Fitting a nanobody to a helical patch on a glycosyltransferase

A surface that mixes hydrocarbon with polar amides poses a chemical problem: a binder must cover the greasy parts while compensating the polar groups for the water they lose. The site here, on a glycosyltransferase from Pseudomonas aeruginosa, was such a surface, with leucine, proline and valine lying beside glutamines and a serine on helical segments.

The target sequence, possibly only part of the protein, was: MKPVLLMIVNDPAFFMSHRLPVAVGAQQAGFQVHIATRPGDAVKKIVSQGFLHHELPLSRSGKILFQSCIC

The starting nanobody was: QVQLVESGGGLVQAGGSLRLACIASGRTDDIVYMAWFRQAPGKEREFVAAIRWLVGITYYGESVKGRFTISRDNAKNTVYLQMNRLKPEDTAVYFCAAMTVGYRPPDRPELFDFWGQGTQVTVSS

Here is the predicted structure of the unmutated complex.
């Protein structure tokens, strides 16, 4: 079964600037990589990089419910 | 919306070296991969090398591994192909290409959205 990696990163811009090499490295290693972030302008850059993207639910206070996860 | 311009081709003796350059302009922030392909007369377009634009990971065709090096200069939006120990079999038109969606592996021509006009490399014996 193909291994899955889910990365939960609050800010999609932060993912692009600080987490992209980890995600690309996981793809190189054979993982199907999913990235969950809040909405933001950088989301379409995440998708064009070849990752599956999921929008995180926000609480009434706007807080992201989870931080990054490796599956 | 991406324009690619190659340079550096020419005639060189076997065993020699050449460096190709490809300058990207336009919406270059959409680029995921830059690559070089080559086409000899009567043959299909062959993958040479690719680089993952934002992270610098490189890929090479088997026939050029150890002899060719792909690199980039972020400040100039330029990708290079350093070709060493050239052989007559390396004679071809070399094309620069850009992919804006991150399909892997980046070694098939149909995945690339934008192409340069090509530059001729001729290696004489």
């Amino acid at each position: 079964m193909k291994p899955v990696l889910l990365m939960i990163v609050n800010d999609p811009a932060f993912f692009m600037s600080h987490r992209l090499p980890v995600a690309v490295g996981a793809q190189q290693a054979g993982f199907q990589v999913h990235i969950a972030t809040r909405p933001g302008d950088a989301v379409k850059k995440i998708v064009s990089q070849g990752f599956l993207h999921h929008e995180l639910p926000l609480s009434r206070s706007g807080k992201i419910l989870f931080q990054s996860c490796i599956c | 919306q991406v324009q690619l311009v190659e340079s550096g081709g020419g005639l060189v003796q076997a065993g020699g070296s050449l460096r190709l350059a490809c300058i990207a302009s336009g919406r270059t922030d959409d680029i995921v991969y830059m690559a070089w392909f080559r086409q000899a007369p009567g043959k299909e377009r062959e993958f040479v090398a690719a680089i993952r634009w934002l992270v610098g990971i490189t890929y090479y065709g088997e026939s050029v591994k150890g002899r060719f090096t792909i690199s980039r200069d972020n400040a100039k939006n330029t990708v290079y192909l350093q070709m060493n120990r050239l052989k007559p079999e390396d004679t071809a038109v070399y094309f620069c290409a850009a992919m804006t969606v991150g399909y892997r592996p980046p070694d098939r021509p149909e995945l690339f959205d934008f192409w340069g006009q090509g530059t001729q490399v001729t290696v004489s014996s």

All structures and effects on binding were computed, and none was measured in the laboratory. Residues were numbered sequentially along each chain, without an antibody numbering scheme. Every change was made in the nanobody, and each mutant was compared with the parent sequence, meaning the best design up to that point.

The first mutant combined D29N and V32A in CDR1, where D29 grazed target K45 and V32 rested against target Q49. Computed binding went down. No reliable pose emerged, so lost packing at Q49 was only a possible cause, inseparable from the loss of the aspartate's charge.

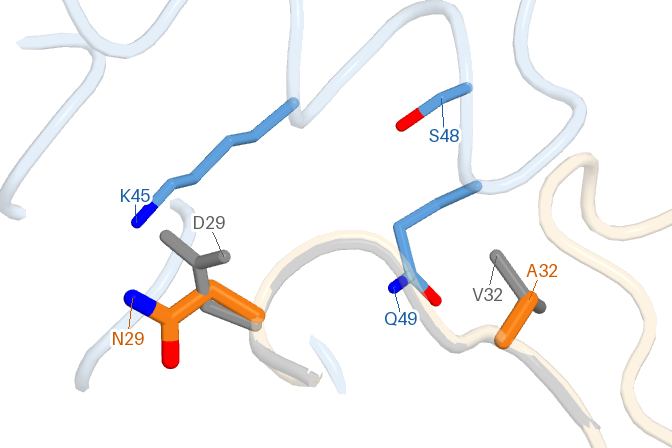
D29N and V32A, laid onto the parent's pose near target K45, S48 and Q49, with old side chains gray, new ones orange and target residues blue. The close-ups each come from a single predicted structure, whose polar contacts are dashed; a bond that most other predictions lack is treated as absent in the text.

In CDR2, L54F and I57E replaced side chains that lay against target L20 and Q28, respectively. The pair lowered computed binding and left the nanobody's placement uncertain. Either the bulkier ring or the new charge could have been responsible.

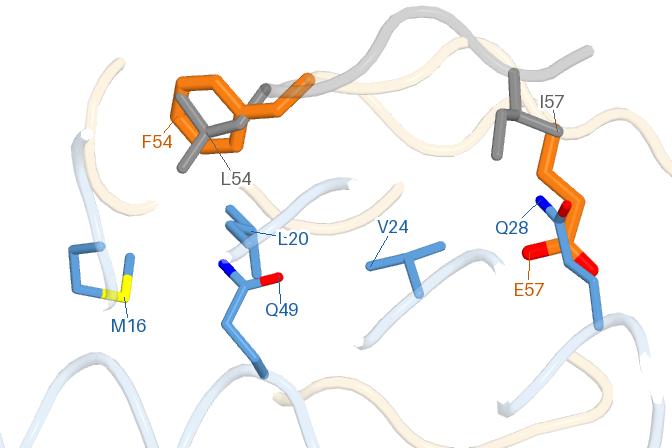
L54F and I57E with target L20, V24 and Q28.

R104F, in CDR3, replaced an arginine that leaned on target Q27 and hydrogen-bonded to its backbone and to Q28. Computed binding went up, and this mutant became the parent sequence. F104 lay against both glutamines, while binder R52 gained a hydrogen bond to Q27 and binder I57 lost its contact with Q28. Glutamine offers a flat amide and methylene groups, which a rigid ring may have covered at less cost than a flexible, charged arginine.

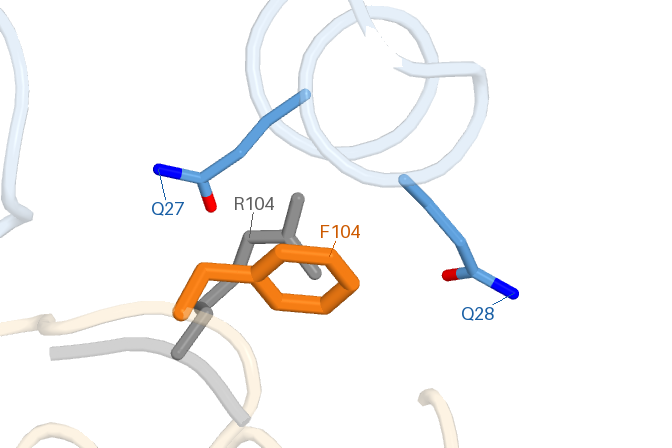
R104F with target Q27 and Q28.

V101Y put a large ring at a CDR3 position that only brushed target S48. Computed binding fell sharply, and no dependable complex was predicted. The valine's faint contact did not explain this, though tyrosine may have disturbed the loop.

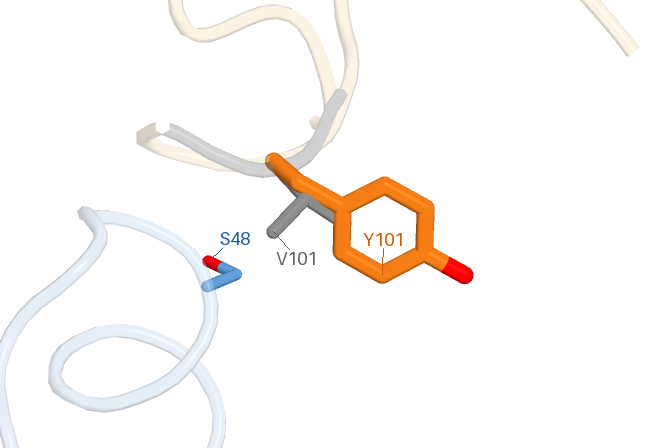
V101Y, laid onto the parent's pose beside target S48.

L54V shortened the CDR2 leucine that touched target L20. The result was a large drop in computed binding, with no settled pose. Valine branches closer to the backbone and may have been unable to reach this hydrophobic partner.

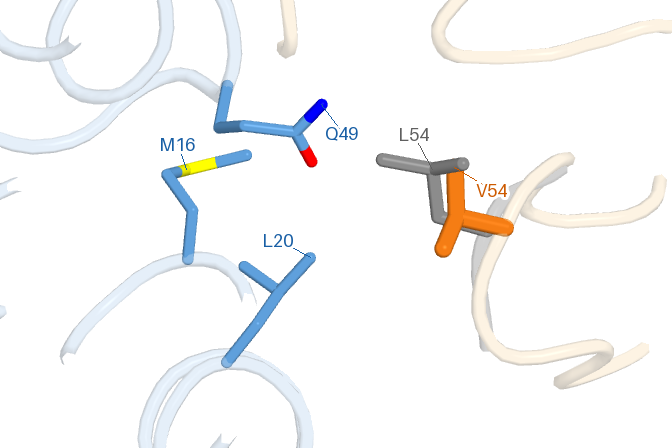
L54V, laid onto the parent's pose near target M16, L20 and Q49.

V32W and G102Y enlarged both the valine next to target Q49 and a CDR3 glycine whose backbone hydrogen-bonded to that of target S48. Computed binding went far down. The mutant could not be placed reliably, and although crowding was plausible, neither ring could be blamed individually.

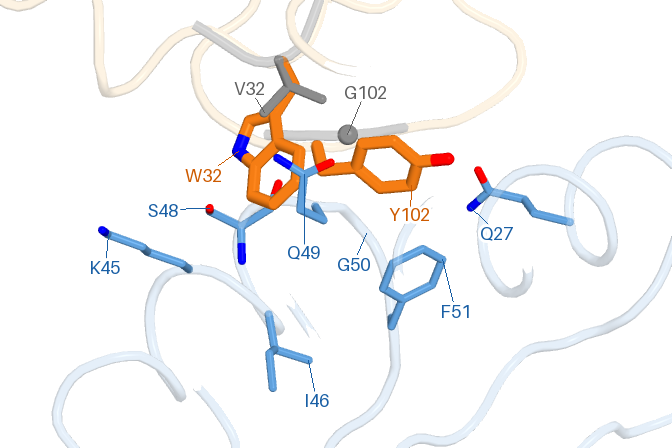
V32W and G102Y, laid onto the parent's pose near target Q27, S48, Q49 and G50.

V32A was then made alone, trimming the side chain that met target Q49. Computed binding declined, and the pose was uncertain. The valine's two methyl groups evidently mattered, perhaps for packing or for the shape of CDR1.

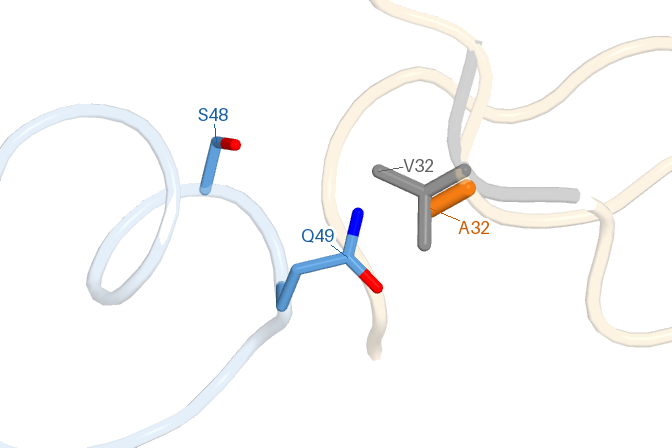
V32A with target S48 and Q49.

V32S put a small hydroxyl-bearing residue at the same contact with target Q49. Computed binding dropped steeply, again without a clear pose. Together with the alanine and tryptophan mutants, this suggested a preference for a medium-sized nonpolar side chain.

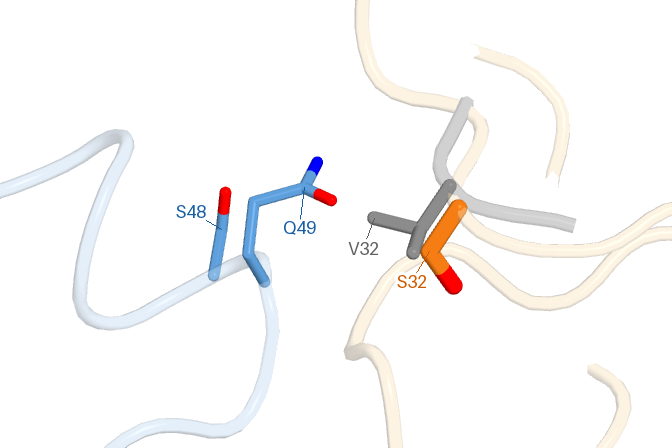
V32S with target S48 and Q49.

Y59L and G102F came together. In CDR2, Y59 touched and hydrogen-bonded to target Q28, while G102 made its backbone bond to target S48. Computed binding rose greatly, and both changes joined R104F in the parent sequence. L59 kept no steady contact, and F102 lay against target Q27 instead of bonding to S48.

The interface also shifted. In CDR1, D30 now touched target S48, the I31 backbone hydrogen-bonded to Q49, and Y33 hydrogen-bonded to Q28, while binder F104 lost contact with Q27. The gain may have come from the new ring contact and a more engaged CDR1, although this mutant alone could not divide the credit between its changes.

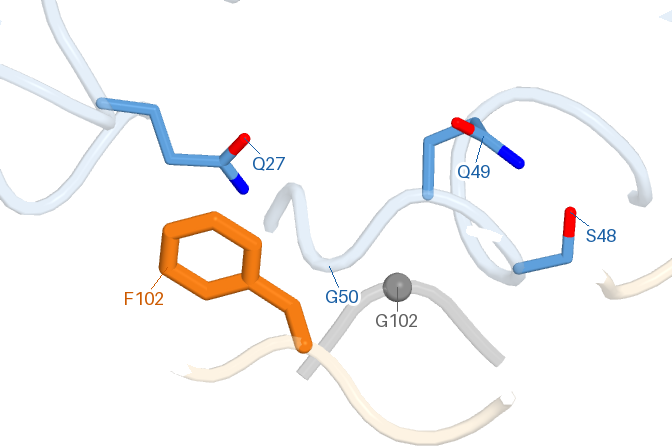
G102F with target Q27, S48, Q49 and G50.

R52A removed a CDR2 side chain that rested on target V24 and hydrogen-bonded to Q27 and to both the side chain and backbone of Q49. Computed binding plunged. No trustworthy pose remained, probably because alanine could not replace the arginine's bridge between the two helical segments.

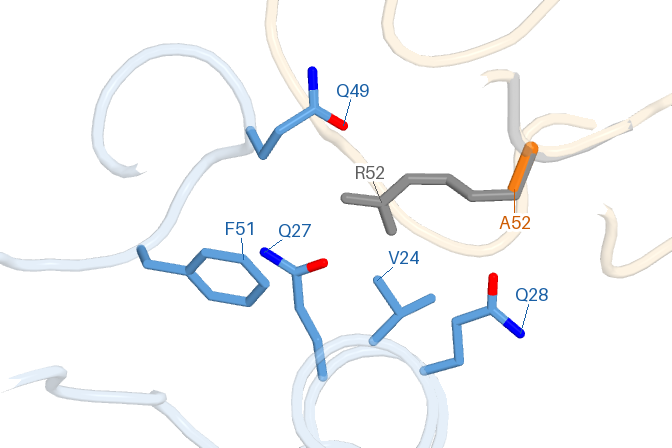
R52A, laid onto the parent's pose near target V24, Q27 and Q49.

F102L exchanged the ring against target Q27 for a branched aliphatic group. This sent computed binding far down and left the complex poorly defined. Hydrophobicity alone seemed insufficient, pointing to the ring's size or flatness.

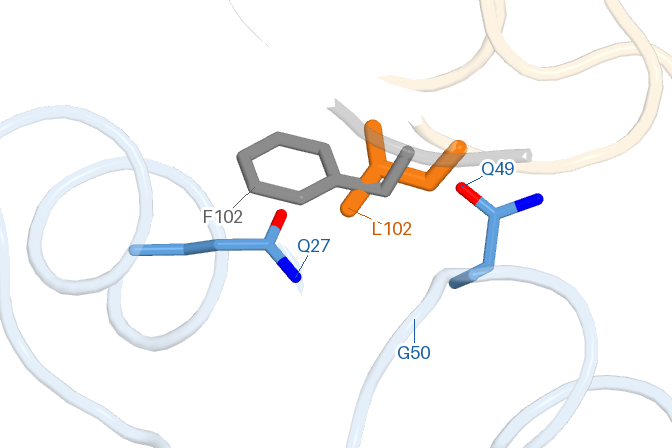
F102L with target Q27, Q49 and G50.

F102T and F104T replaced the rings covering target Q27 and Q28 with small polar side chains. Computed binding fell heavily. T102 hydrogen-bonded to the backbone of target S48 and touched Q49 and G50, but T104 scarcely reached Q27 and Q28. Binder D30 lost its contact with S48, and binder I31 and L54 lost theirs with Q49. The new hydrogen bond apparently could not repay these losses.

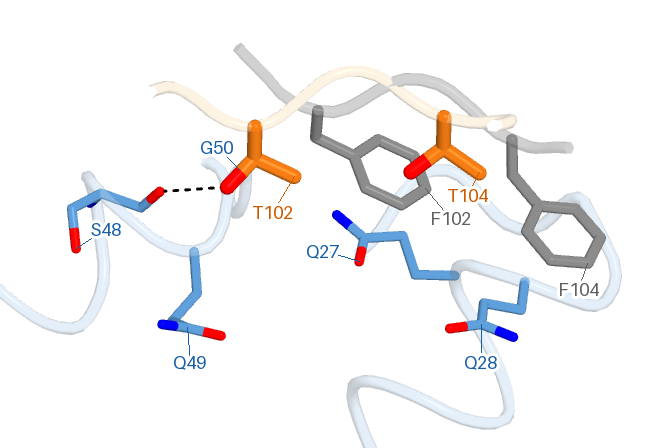
F102T and F104T with target Q27, Q28, S48, Q49 and G50.

R52K and F104Q altered the arginine spanning target V24, Q27 and Q49 and the ring on target Q28. A steep fall in computed binding followed, with no convincing pose. Lysine kept the charge but lacked arginine's planar array of hydrogen-bond donors, and glutamine lacked the aromatic face, so either could have contributed.

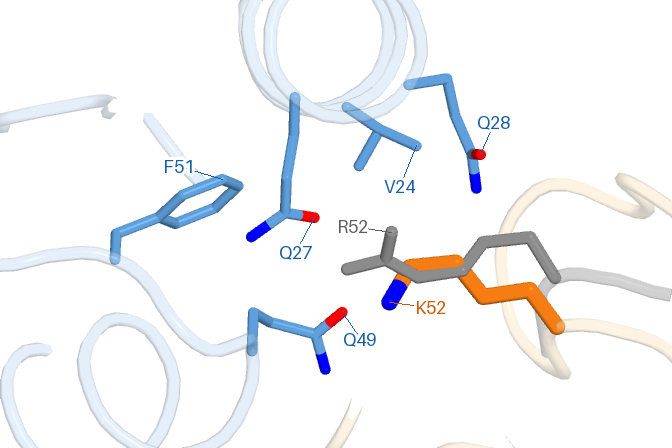
R52K with target V24, Q27 and Q49.

D30F and I31L changed the CDR1 residues that touched target S48 and hydrogen-bonded through the backbone to Q49, respectively. Computed binding went down sharply, and the new contacts could not be established. A backbone bond depends on loop shape, which either replacement might have altered.

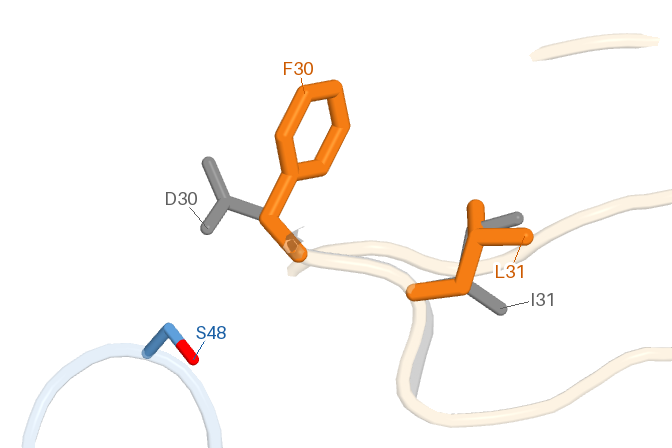
D30F and I31L, laid onto the parent's pose beside target S48.

I31G was paired with I57V, changing the residue whose backbone bonded to target Q49 and a CDR2 residue that skimmed target V24 and Q28. Computed binding was much lower, and the pose was unresolved. Glycine may have loosened CDR1, though an effect of I57V could not be excluded.

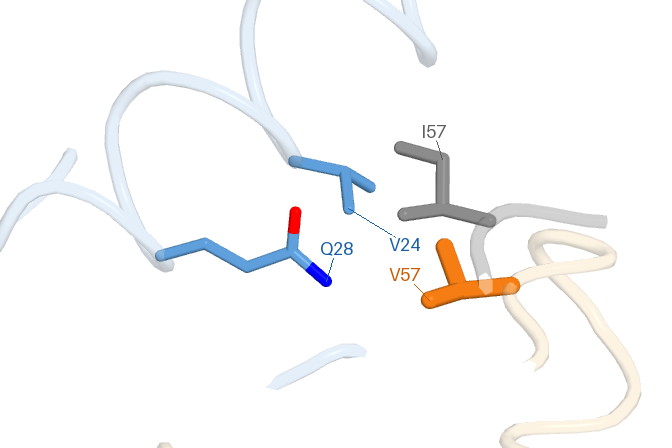
I57V with target V24 and Q28.

F102E and F104L put a carboxylate in place of the ring on target Q27 and a leucine in place of the ring on Q28. Computed binding sank a long way. With no secure pose to inspect, lost aromatic packing and the cost of burying a charge were both possible reasons.

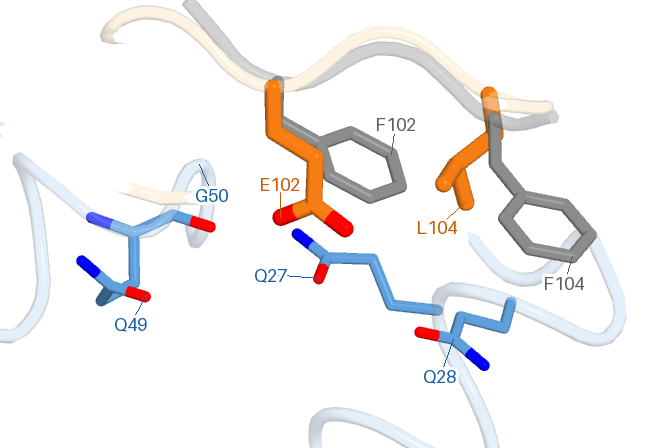
F102E and F104L, laid onto the parent's pose near target Q27, Q28, Q49 and G50.

F102G returned the residue lying on target Q27 to glycine while keeping L59. Computed binding decreased greatly. The backbone bond to target S48 returned, and in CDR2, I57 met target V24 while L59 and the T58 backbone engaged Q28. However, the CDR1 contacts made by D30, I31 and Y33 disappeared. This reversal isolated F102 as important to the earlier gain, probably because it both covered Q27 and favored a pose that brought CDR1 in.

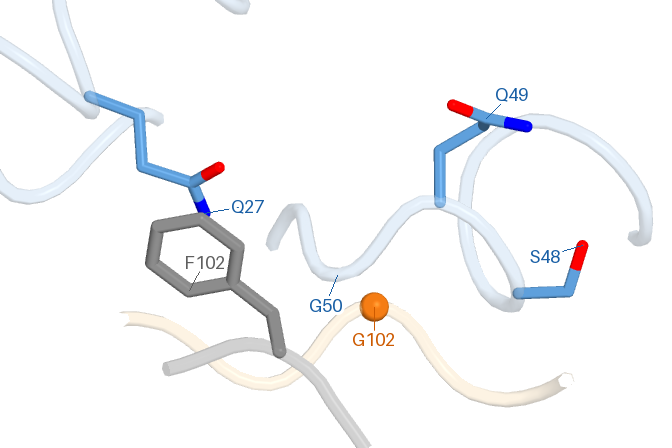
F102G with target Q27, S48, Q49 and G50.

D30G and R52T removed the side chain against target S48 and shortened the one linking target V24, Q27 and Q49. Computed binding went far down, with no reliable placement. Losing the arginine could have sufficed, as R52A suggested, so the effect of D30G remained unknown.

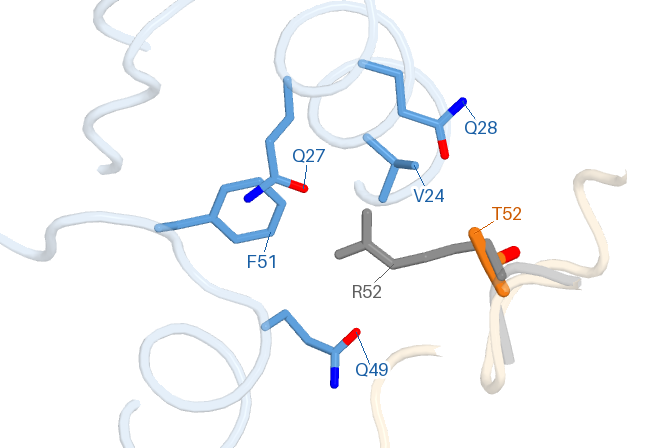
R52T, laid onto the parent's pose near target V24, Q27 and Q49.

The best design overall carried Y59L, G102F and R104F. Its computed binding was far above that of the starting nanobody, and its interface was predicted with confidence.

Its sequence was: QVQLVESGGGLVQAGGSLRLACIASGRTDDIVYMAWFRQAPGKEREFVAAIRWLVGITLYGESVKGRFTISRDNAKNTVYLQMNRLKPEDTAVYFCAAMTVFYFPPDRPELFDFWGQGTQVTVSS

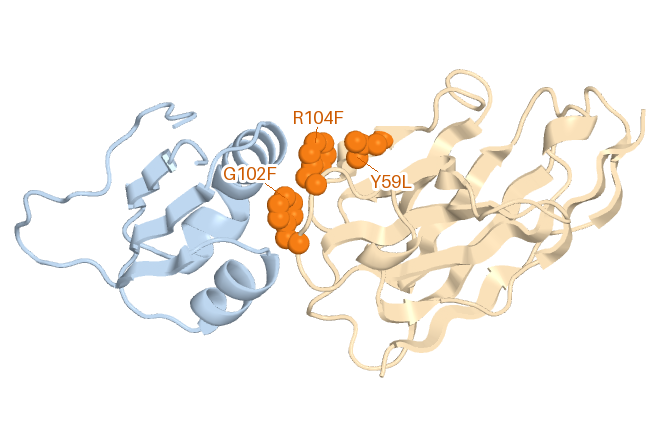
The whole final complex, with the target pale blue, the nanobody pale orange and side chains that differ from the start as orange spheres.

For this target, the predictions favored phenylalanines at binder positions 102 and 104 to cover target Q27 and Q28, and arginine at 52 to link Q27 with Q49 while resting on V24. The target's hydrophobic patch of L20, P21 and V24 was met by aliphatic L54 and V55, though V55 was never varied. CDR1 contributed packing from D30 and hydrogen bonds from Y33 and the I31 backbone. Valine was preferred at 32 when tested, whereas L59 had no demonstrated benefit of its own.

The predictions disfavored shortening R52 or L54, putting a small or polar residue at 32 or tyrosine at 101, and giving up the ring at 102, alone or together with the one at 104. On these glutamines, they favored aromatic packing alongside well-placed hydrogen bonds, even when other hydrogen bonds were surrendered to obtain it.